# Computed Substitutions in a Nanobody Against Rubrerythrin

The target is rubrerythrin, and the sequence used may be one domain of it.

Target sequence: MIKKYSKLMIEEITSADNYINMACKMKSTDEETAENFFEMAKQELHHKDILDHALKNIIDECEDENKAEAMNVIYDFMKDIIADMEAPVLAKMKTFN

Starting nanobody sequence, numbered sequentially along the chain: QVQLQESGGGLVQPGGSLRLSCAASGSISDDDIVGWYRQAPGKQREPVAISVSPRIKNYAEPVKGRFTISRDNAQNKVYLQMNSLKPEDTAVYYCWLQDDPGDDFSWGQGTQVTVSS

Computed backbone of the complex, before any changes:
Amino acid sequence: MIKKYSKLMIEEITSADNYINMACKMKSTDEETAENFFEMAKQELHHKDILDHALKNIIDECEDENKAEAMNVIYDFMKDIIADMEAPVLAKMKTFN
Amino acid sequence: QVQLQESGGGLVQPGGSLRLSCAASGSISDDDIVGWYRQAPGKQREPVAISVSPRIKNYAEPVKGRFTISRDNAQNKVYLQMNSLKPEDTAVYYCWLQDDPGDDFSWGQGTQVTVSS
């Protein structure tokens, strides 16, 4: 589950990045389309948050203490990767407004 | 269940380098998540490096720019190149692998790294 959820979260961020890039490209020529892509980027980041919450619940429900501890270490590292990938997307979204 | 065995630890002077190796008993694919964590005596485990795929990698802030994770899937090995070592890097280093969507992990017994003048 950690592997699958982590890959899905990365895909959501990649999609959000693609949409914010389109939003920024279109802003000066088609503002309505640019706003739609901006909203789509926000929705993909929300999907990532939903996946993060679901993954955390799976880890919290694990009854094997040694397995749970290992999963928490990996989860914390995955959060660092997700944050590093998300930061440039958020910066572009701030610039768009 | 994949078995992991670390090697390459030892005593090194500050500023020195070590290359840790992790041998896996089974196949490593590009889709596997691999990584390293470390634990110093009396401290919590902390992440060191992760490779989500051959191209997607990240590092804990204290080791960025100094450590490099890599893998050789053909030989079923994971590596950690550690440069510019500091006394703060002293710890037991463990490799781990996530190869099962069902939340199973493999990790090794660890290898001691000691950085001391």

All structures and outcomes described here were computed by a predictive model; no binding was tested in the laboratory.

## Step 1: D to L at position 32, F to D at position 105

The substitutions were D to L at position 32, in CDR1, and F to D at position 105, in CDR3. The variant was expected to be a weaker binder than the starting design, which stayed the running best. The model could not place either version reliably on the target, so there were no dependable contacts to compare. The edits exchanged an acid for a greasy side chain in one loop and did the reverse in the other, but the contacts do not explain the result.

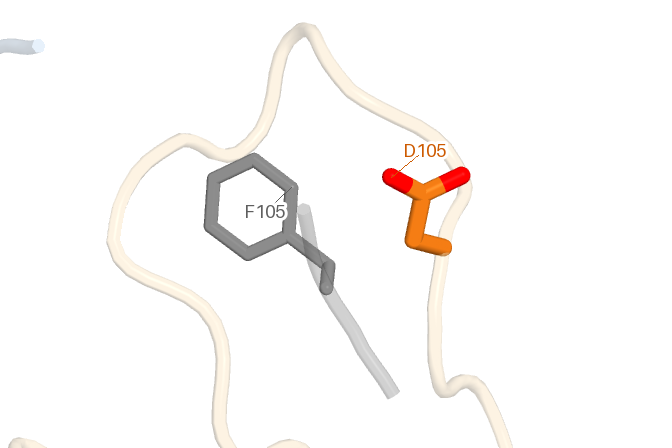
Close-up of F to D at position 105, with the old binder laid onto the new pose, the old side chain in gray and the new one in orange; the target is blue where shown, but none of its residues is close enough to be drawn. Here and below, any dashes link polar atoms that lie close in one sampled model; a bond that most other predictions lack is treated as absent in the text.

## Step 2: Q to F at position 98, D to E at position 104

Two CDR3 residues were exchanged: Q to F at position 98 and D to E at position 104. Predicted affinity increased, and the variant became the running best. The starting design had no reliable placement, whereas the new one did. In it, the binder's F98 lay against the target's K67, M71 and I74, while E104 made no lasting contact. An aromatic ring probably suits the greasy M71 and I74 better than a polar glutamine does, although the two substitutions were not tested apart.

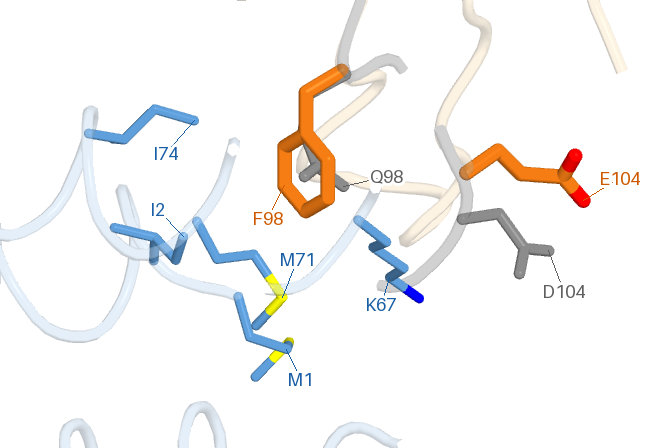
Close-up of Q to F at position 98 and D to E at position 104, with the old binder laid onto the new pose, near target residues M1, I2, K67, M71 and I74.

## Step 3: D to P at position 31, D to E at position 103

This step combined D to P at position 31, in CDR1, with D to E at position 103, in CDR3. It was expected to reduce affinity, and the running best was kept. There, the backbone of the binder's D31 hydrogen-bonded to the target's K3, and D103 met the target's K67 through both a backbone hydrogen bond and a salt bridge. The variant had no dependable pose, so the fate of these contacts is unknown. Glutamate carries the same negative charge as aspartate, so a loss of charge at 103 is not a likely reason.

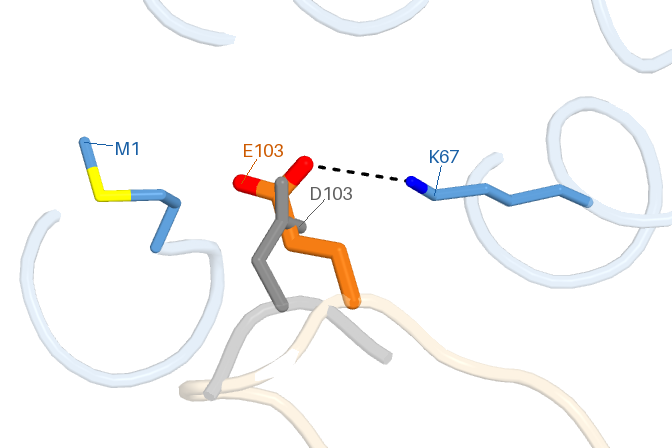
Close-up of D to E at position 103, near target residues M1 and K67.

## Step 4: D to Y at position 31, I to L at position 50

The pair here was D to Y at position 31, in CDR1, and I to L at position 50, in CDR2. The result was a predicted loss, and the running best did not change. Before the edits, the backbone of D31 bonded to the target's K3, and the side chain of I50 rested on the target's I74 and F77. Afterward, the model gave no trustworthy placement. Leucine is as greasy as isoleucine but differently branched, so if position 50 contributed, shape is a likelier cause than polarity.

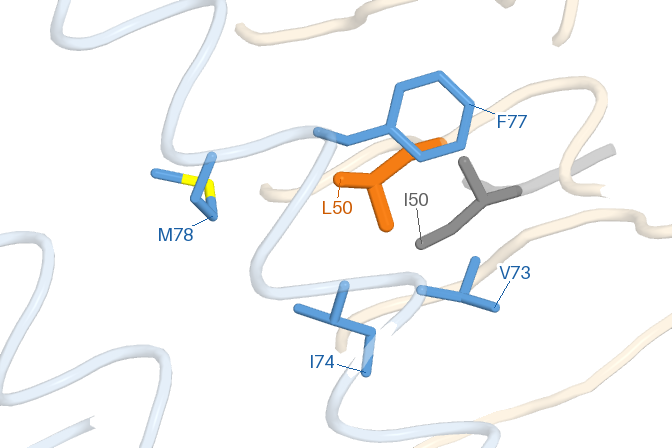
Close-up of I to L at position 50, near target residues V73, I74, F77 and M78.

## Step 5: I to D at position 33, V to E at position 52

An acid was introduced in each of two loops, with I to D at position 33 in CDR1 and V to E at position 52 in CDR2. Predicted affinity decreased greatly, and the running best stood. In that design, I33 touched the target's K3 and I74. V52 lay against K3, F77 and M78, and its backbone hydrogen-bonded to K3. No reliable pose survived the change. Placing two negative charges beside a largely greasy patch probably carried a cost that the nearby lysine did not repay.

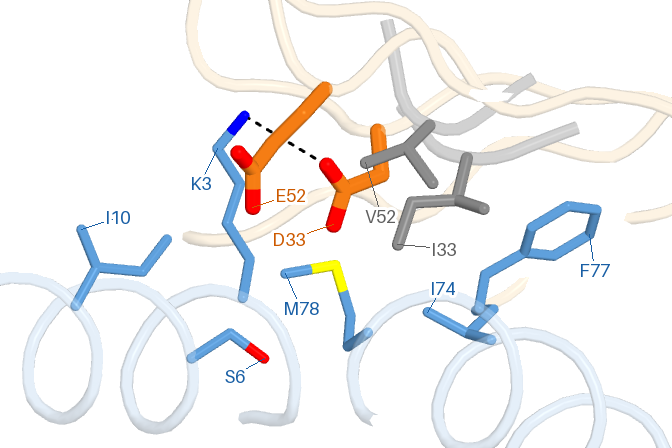
Close-up of V to E at position 52 and I to D at position 33, near target residues K3, S6, I10, I74, F77 and M78.

## Step 6: V to Y at position 52, D to M at position 103

The substitutions were V to Y at position 52, in CDR2, and D to M at position 103, in CDR3. Together they were expected to enhance affinity, and both were carried forward in a new running best. Y52 kept its backbone hydrogen bond to the target's K3. Its side chain gained hydrogen bonds to the backbone of I74 and M78 and covered I74, F77, M78 and I81. M103 gave up the salt bridge with the target's K67 but kept the backbone bond to it, and now lay against M1, I58 and M71.

Elsewhere on the binder, E104 formed a salt bridge with K67, N58 bonded to the backbone of F77, and F105 reached M71. The D31 backbone bond to K3 and a salt bridge from R45 to the target's E69 were lost. Tyrosine offers both a ring and a hydroxyl, which may suit this mixed surface, but the gain belongs to the pair.

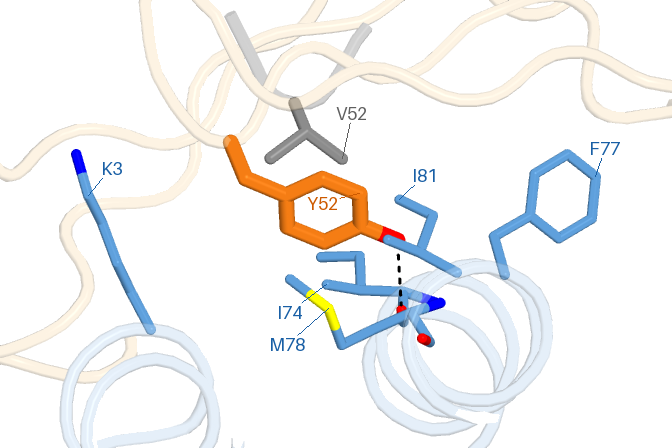
Close-up of V to Y at position 52, near target residues K3, I74, F77, M78 and I81.

## Step 7: F to Y at position 98, P to F at position 101

Both edits fell in CDR3: F to Y at position 98 and P to F at position 101. The variant was expected to be a weaker binder, so the running best remained. The binder's F98 had covered the target's I2, M71 and I74; Y98 kept I2 and I74 but lost M71. Position 101 only grazed M1 in either form. The neighboring Y52 also shifted, gaining contact with K3 while losing its side-chain hydrogen bonds to the backbone of I74 and M78 and its contact with I81. The added hydroxyl at 98 may be poorly suited to greasy surroundings.

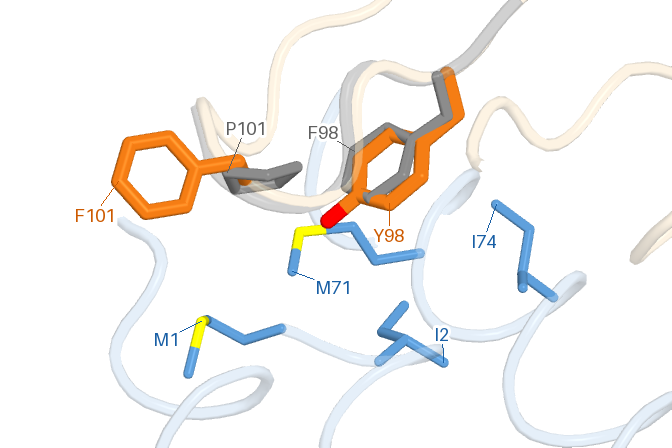
Close-up of F to Y at position 98 and P to F at position 101, near target residues M1, I2, M71 and I74.

## Step 8: K to T at position 57, M to E at position 103

This step changed K to T at position 57, in CDR2, and M to E at position 103, in CDR3. Predicted affinity decreased, and the running best was retained. E103 made a salt bridge with the target's K67 and kept the backbone bond to it, but lost M103's contacts with M1, I58 and M71. K57 had only brushed I81, and T57 had no lasting contact.

Several contacts moved elsewhere. D31 regained its backbone bond to K3, R45 its salt bridge with E69, and Y52 touched K3. Against that, Y52 lost its side-chain bonds to the backbone of I74 and M78, and P47 lost V73. The new charge pairing apparently did not make up for the greasy contact given away.

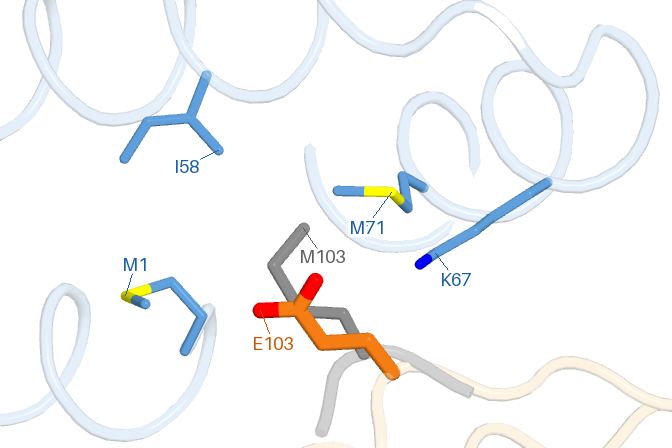
Close-up of M to E at position 103, near target residues M1, I58, K67 and M71.

## Step 9: I to F at position 50, D to E at position 100

The edits were I to F at position 50, in CDR2, and D to E at position 100, in CDR3. A large predicted loss followed, and the running best was unchanged. I50 had rested on the target's V73, I74 and F77. D100 had held the start of the target chain: its backbone bonded to that of M1, its side chain bonded to the backbone of M1, I2 and K3, and it lay against the same three residues. The variant had no reliable placement. Both replacements were larger than the originals, so limited room is a possible reason.

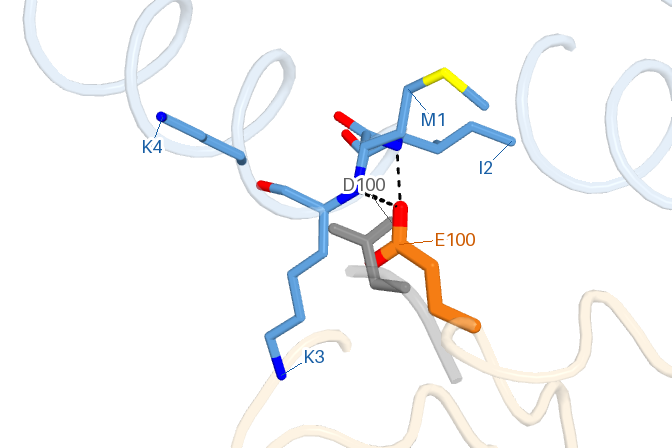
Close-up of D to E at position 100, near target residues M1, I2, K3 and K4.

## Step 10: D to G at position 100, F to W at position 105

Two CDR3 positions were altered, with D to G at 100 and F to W at 105. The variant was expected to be a far weaker binder, and the running best held. D100 had made the bonds to the target's first three residues described above, while F105 had covered K67, A70, M71 and I74. Neither residue could be placed with confidence afterward. Glycine has no side chain with which to replace aspartate's hydrogen bonds, a plausible part of the loss, though the tryptophan may also have contributed.

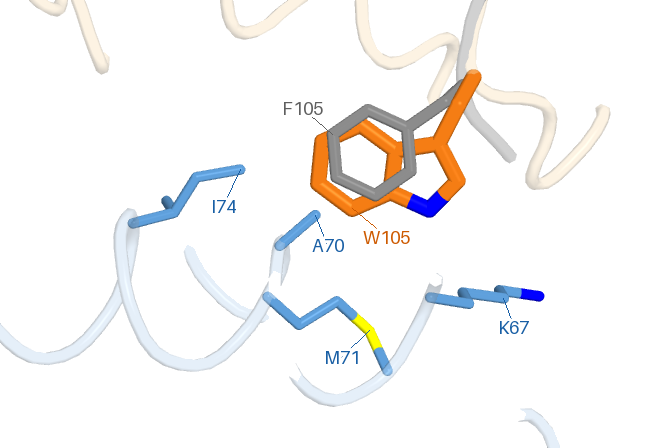
Close-up of F to W at position 105, with the variant laid onto the earlier design's pose, near target residues K67, A70, M71 and I74.

## Step 11: I to N at position 50, Y to E at position 52

Here two CDR2 residues changed, I to N at position 50 and Y to E at position 52. Together they were expected to reduce affinity severely, leaving the running best in place. I50 had covered the target's V73, I74 and F77. Next to it, Y52 had touched I74, F77, M78 and I81, with side-chain bonds to the backbone of I74 and M78 and a backbone bond to K3. No dependable pose remained. A polar amide and a negative charge are both likely to sit badly against this greasy stretch.

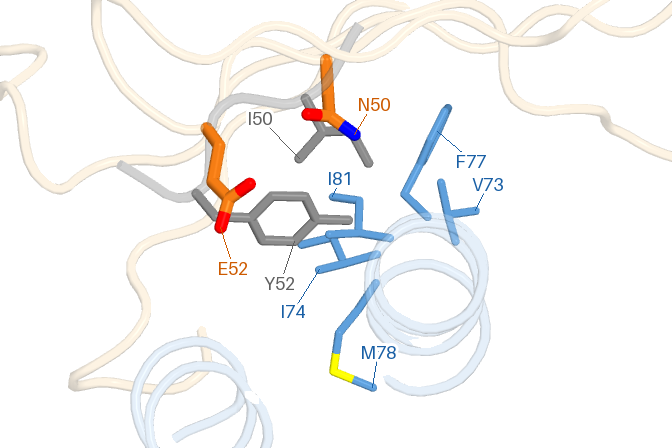
Close-up of Y to E at position 52 and I to N at position 50, near target residues V73, I74, F77, M78 and I81.

## Step 12: F to G at position 98, F to L at position 105

Two CDR3 phenylalanines were replaced, F to G at position 98 and F to L at position 105. Predicted affinity fell sharply, and the running best was kept. F98 had lain against the target's I2, M71 and I74, and F105 against K67, A70, M71 and I74. The model found no reliable pose for the variant. Both edits removed an aromatic ring, and the lost bulk probably mattered, but the two positions cannot be judged separately.

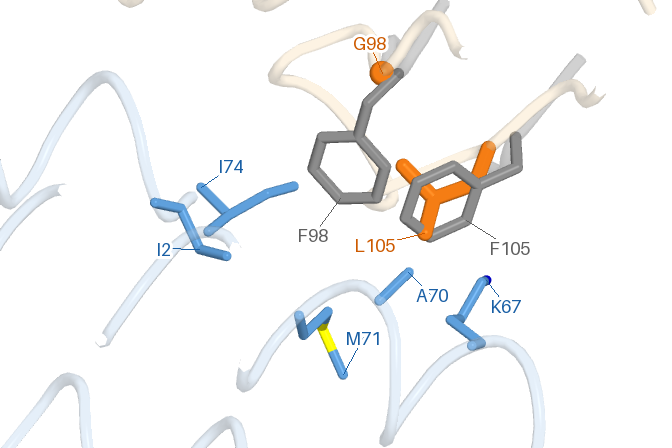
Close-up of F to L at position 105 and F to G at position 98, near target residues I2, K67, A70, M71 and I74.

## Step 13: W to Y at position 96, F to W at position 105

In CDR3, W to Y at position 96 was paired with F to W at position 105. The outcome was another large predicted loss, and the running best stood. W96 had rested on the target's I74, and F105 on K67, A70, M71 and I74; neither replacement had a trustworthy placement. Both positions stayed aromatic, so an aromatic ring alone was evidently not enough. The contacts do not show which change did the harm.

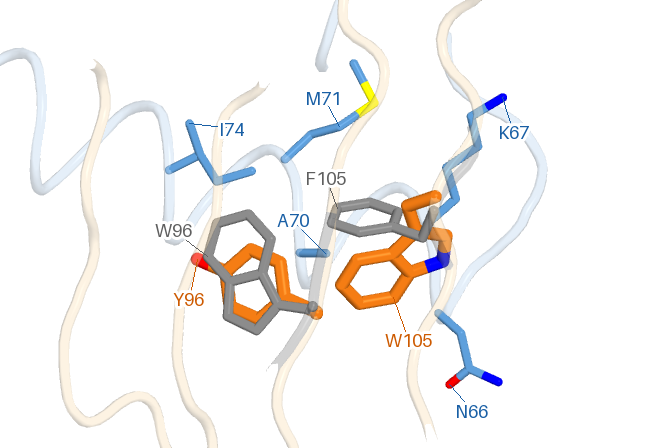
Close-up of F to W at position 105 and W to Y at position 96, near target residues N66, K67, A70, M71 and I74.

## Step 14: D to E at position 32, Y to L at position 52

The substitutions were D to E at position 32, in CDR1, and Y to L at position 52, in CDR2. The variant was expected to be a weaker binder, and the running best did not change. L52 kept the backbone bond to the target's K3 and the contact with M78. It lost the side-chain bonds to the backbone of I74 and M78, along with contact with I74, F77 and I81. The binder's N58 also lost I81, while position 32 only skimmed K3 in both versions. Leucine has no hydroxyl to form such bonds, which may account for part of the loss.

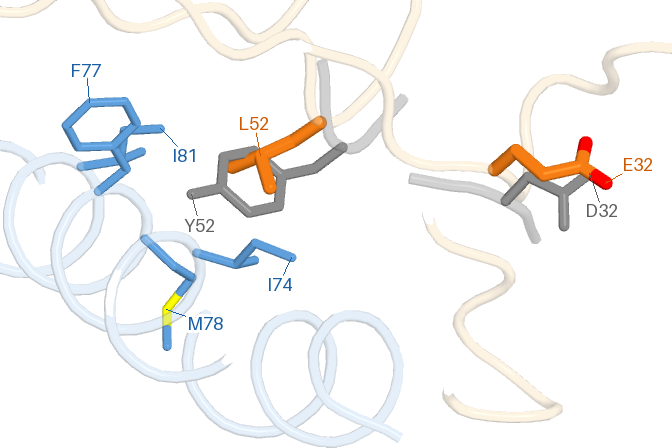
Close-up of Y to L at position 52 and D to E at position 32, near target residues I74, F77, M78 and I81.

## Step 15: D to P at position 32, Y to F at position 52

This step joined D to P at position 32, in CDR1, with Y to F at position 52, in CDR2. Predicted affinity decreased by a wide margin, so the running best remained. D32 had made only slight contact with the target's K3, whereas Y52 had made the broad set of contacts already described. The variant could not be placed reliably. Phenylalanine keeps the ring but lacks the hydroxyl, which may have counted against it; a stiff proline in CDR1 is an equally open explanation.

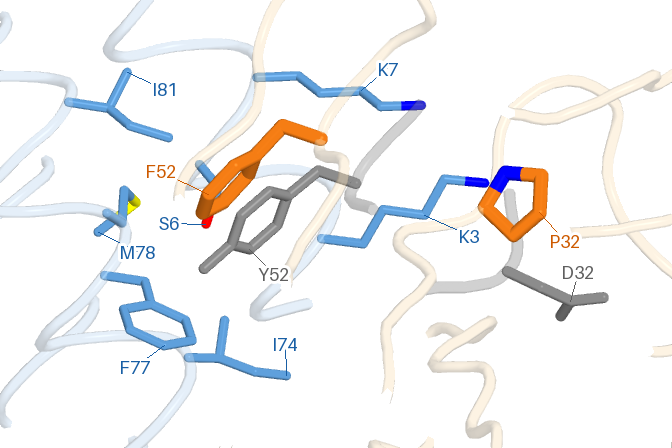
Close-up of Y to F at position 52 and D to P at position 32, near target residues K3, S6, K7, I74, F77, M78 and I81.

## Step 16: D to E at position 31, P to E at position 101

The edits were D to E at position 31, in CDR1, and P to E at position 101, in CDR3. A predicted gain resulted, and both substitutions entered the new running best. D31 had only grazed the target's K3, while E31 formed a salt bridge with K7. Position 101 made slight contact with M1 before and after. Glutamate's longer side chain may have helped it reach the lysine, though the effect of E101 was not isolated.

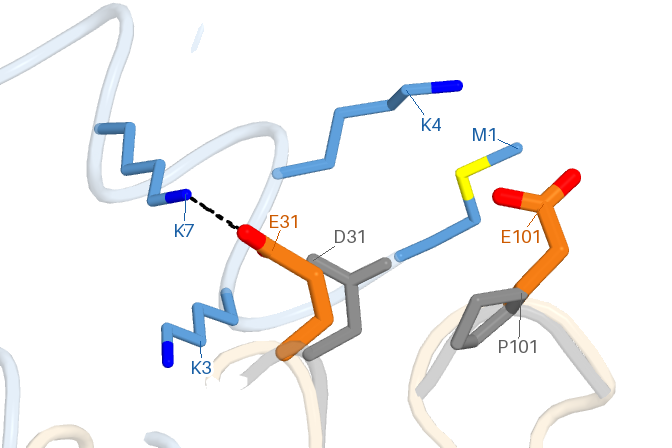
Close-up of D to E at position 31 and P to E at position 101, near target residues M1, K3, K4 and K7.

## The final design

The variant from step 16 was the overall best, with a much higher predicted affinity than the starting design. It carried six substitutions: D31E, V52Y, Q98F, P101E, D103M and D104E.

Final nanobody sequence: QVQLQESGGGLVQPGGSLRLSCAASGSISDEDIVGWYRQAPGKQREPVAISYSPRIKNYAEPVKGRFTISRDNAQNKVYLQMNSLKPEDTAVYYCWLFDDEGMEFSWGQGTQVTVSS

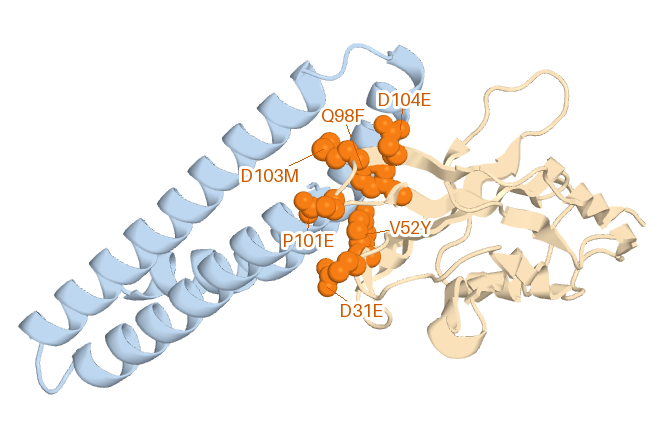
The whole final complex, with the target in pale blue, the binder in pale orange, and the side chains that differ from the start as orange spheres.

## What this target wants from a binder

The predictions favored a binder that covers the greasy helical surface around the target's V73, I74, F77, M78 and I81, continues over A70 and M71, and holds the start of the chain at M1 to K3. Nearly every lesson keeps some doubt, because the substitutions were always tested in pairs.

In CDR2, position 50 favored isoleucine: leucine, phenylalanine and asparagine all came with losses. Position 52 favored tyrosine, which joins greasy contact to side-chain hydrogen bonds; variants with glutamate, leucine or phenylalanine there did worse. In CDR1, I33 suited its place beside K3 and I74, and the one variant with an acid there fared far worse.

In CDR3, positions 98 and 105 favored phenylalanine. Tyrosine and glycine at 98, and aspartate, leucine and tryptophan at 105, all belonged to losing pairs. W96 was likewise better left alone. Position 100 favored aspartate, whose side chain bonded to the backbone at the start of the target; neither glutamate nor glycine was a good substitute.

Charge appeared most useful near the target's lysines, with E31 facing K7 and E104 facing K67. Position 103, although also close to K67, favored greasy methionine over an acid. The predictions therefore advise against putting acids into the greasy patch, trimming or enlarging side chains that already fit it, and placing proline at 31 or 32, where both trials lost.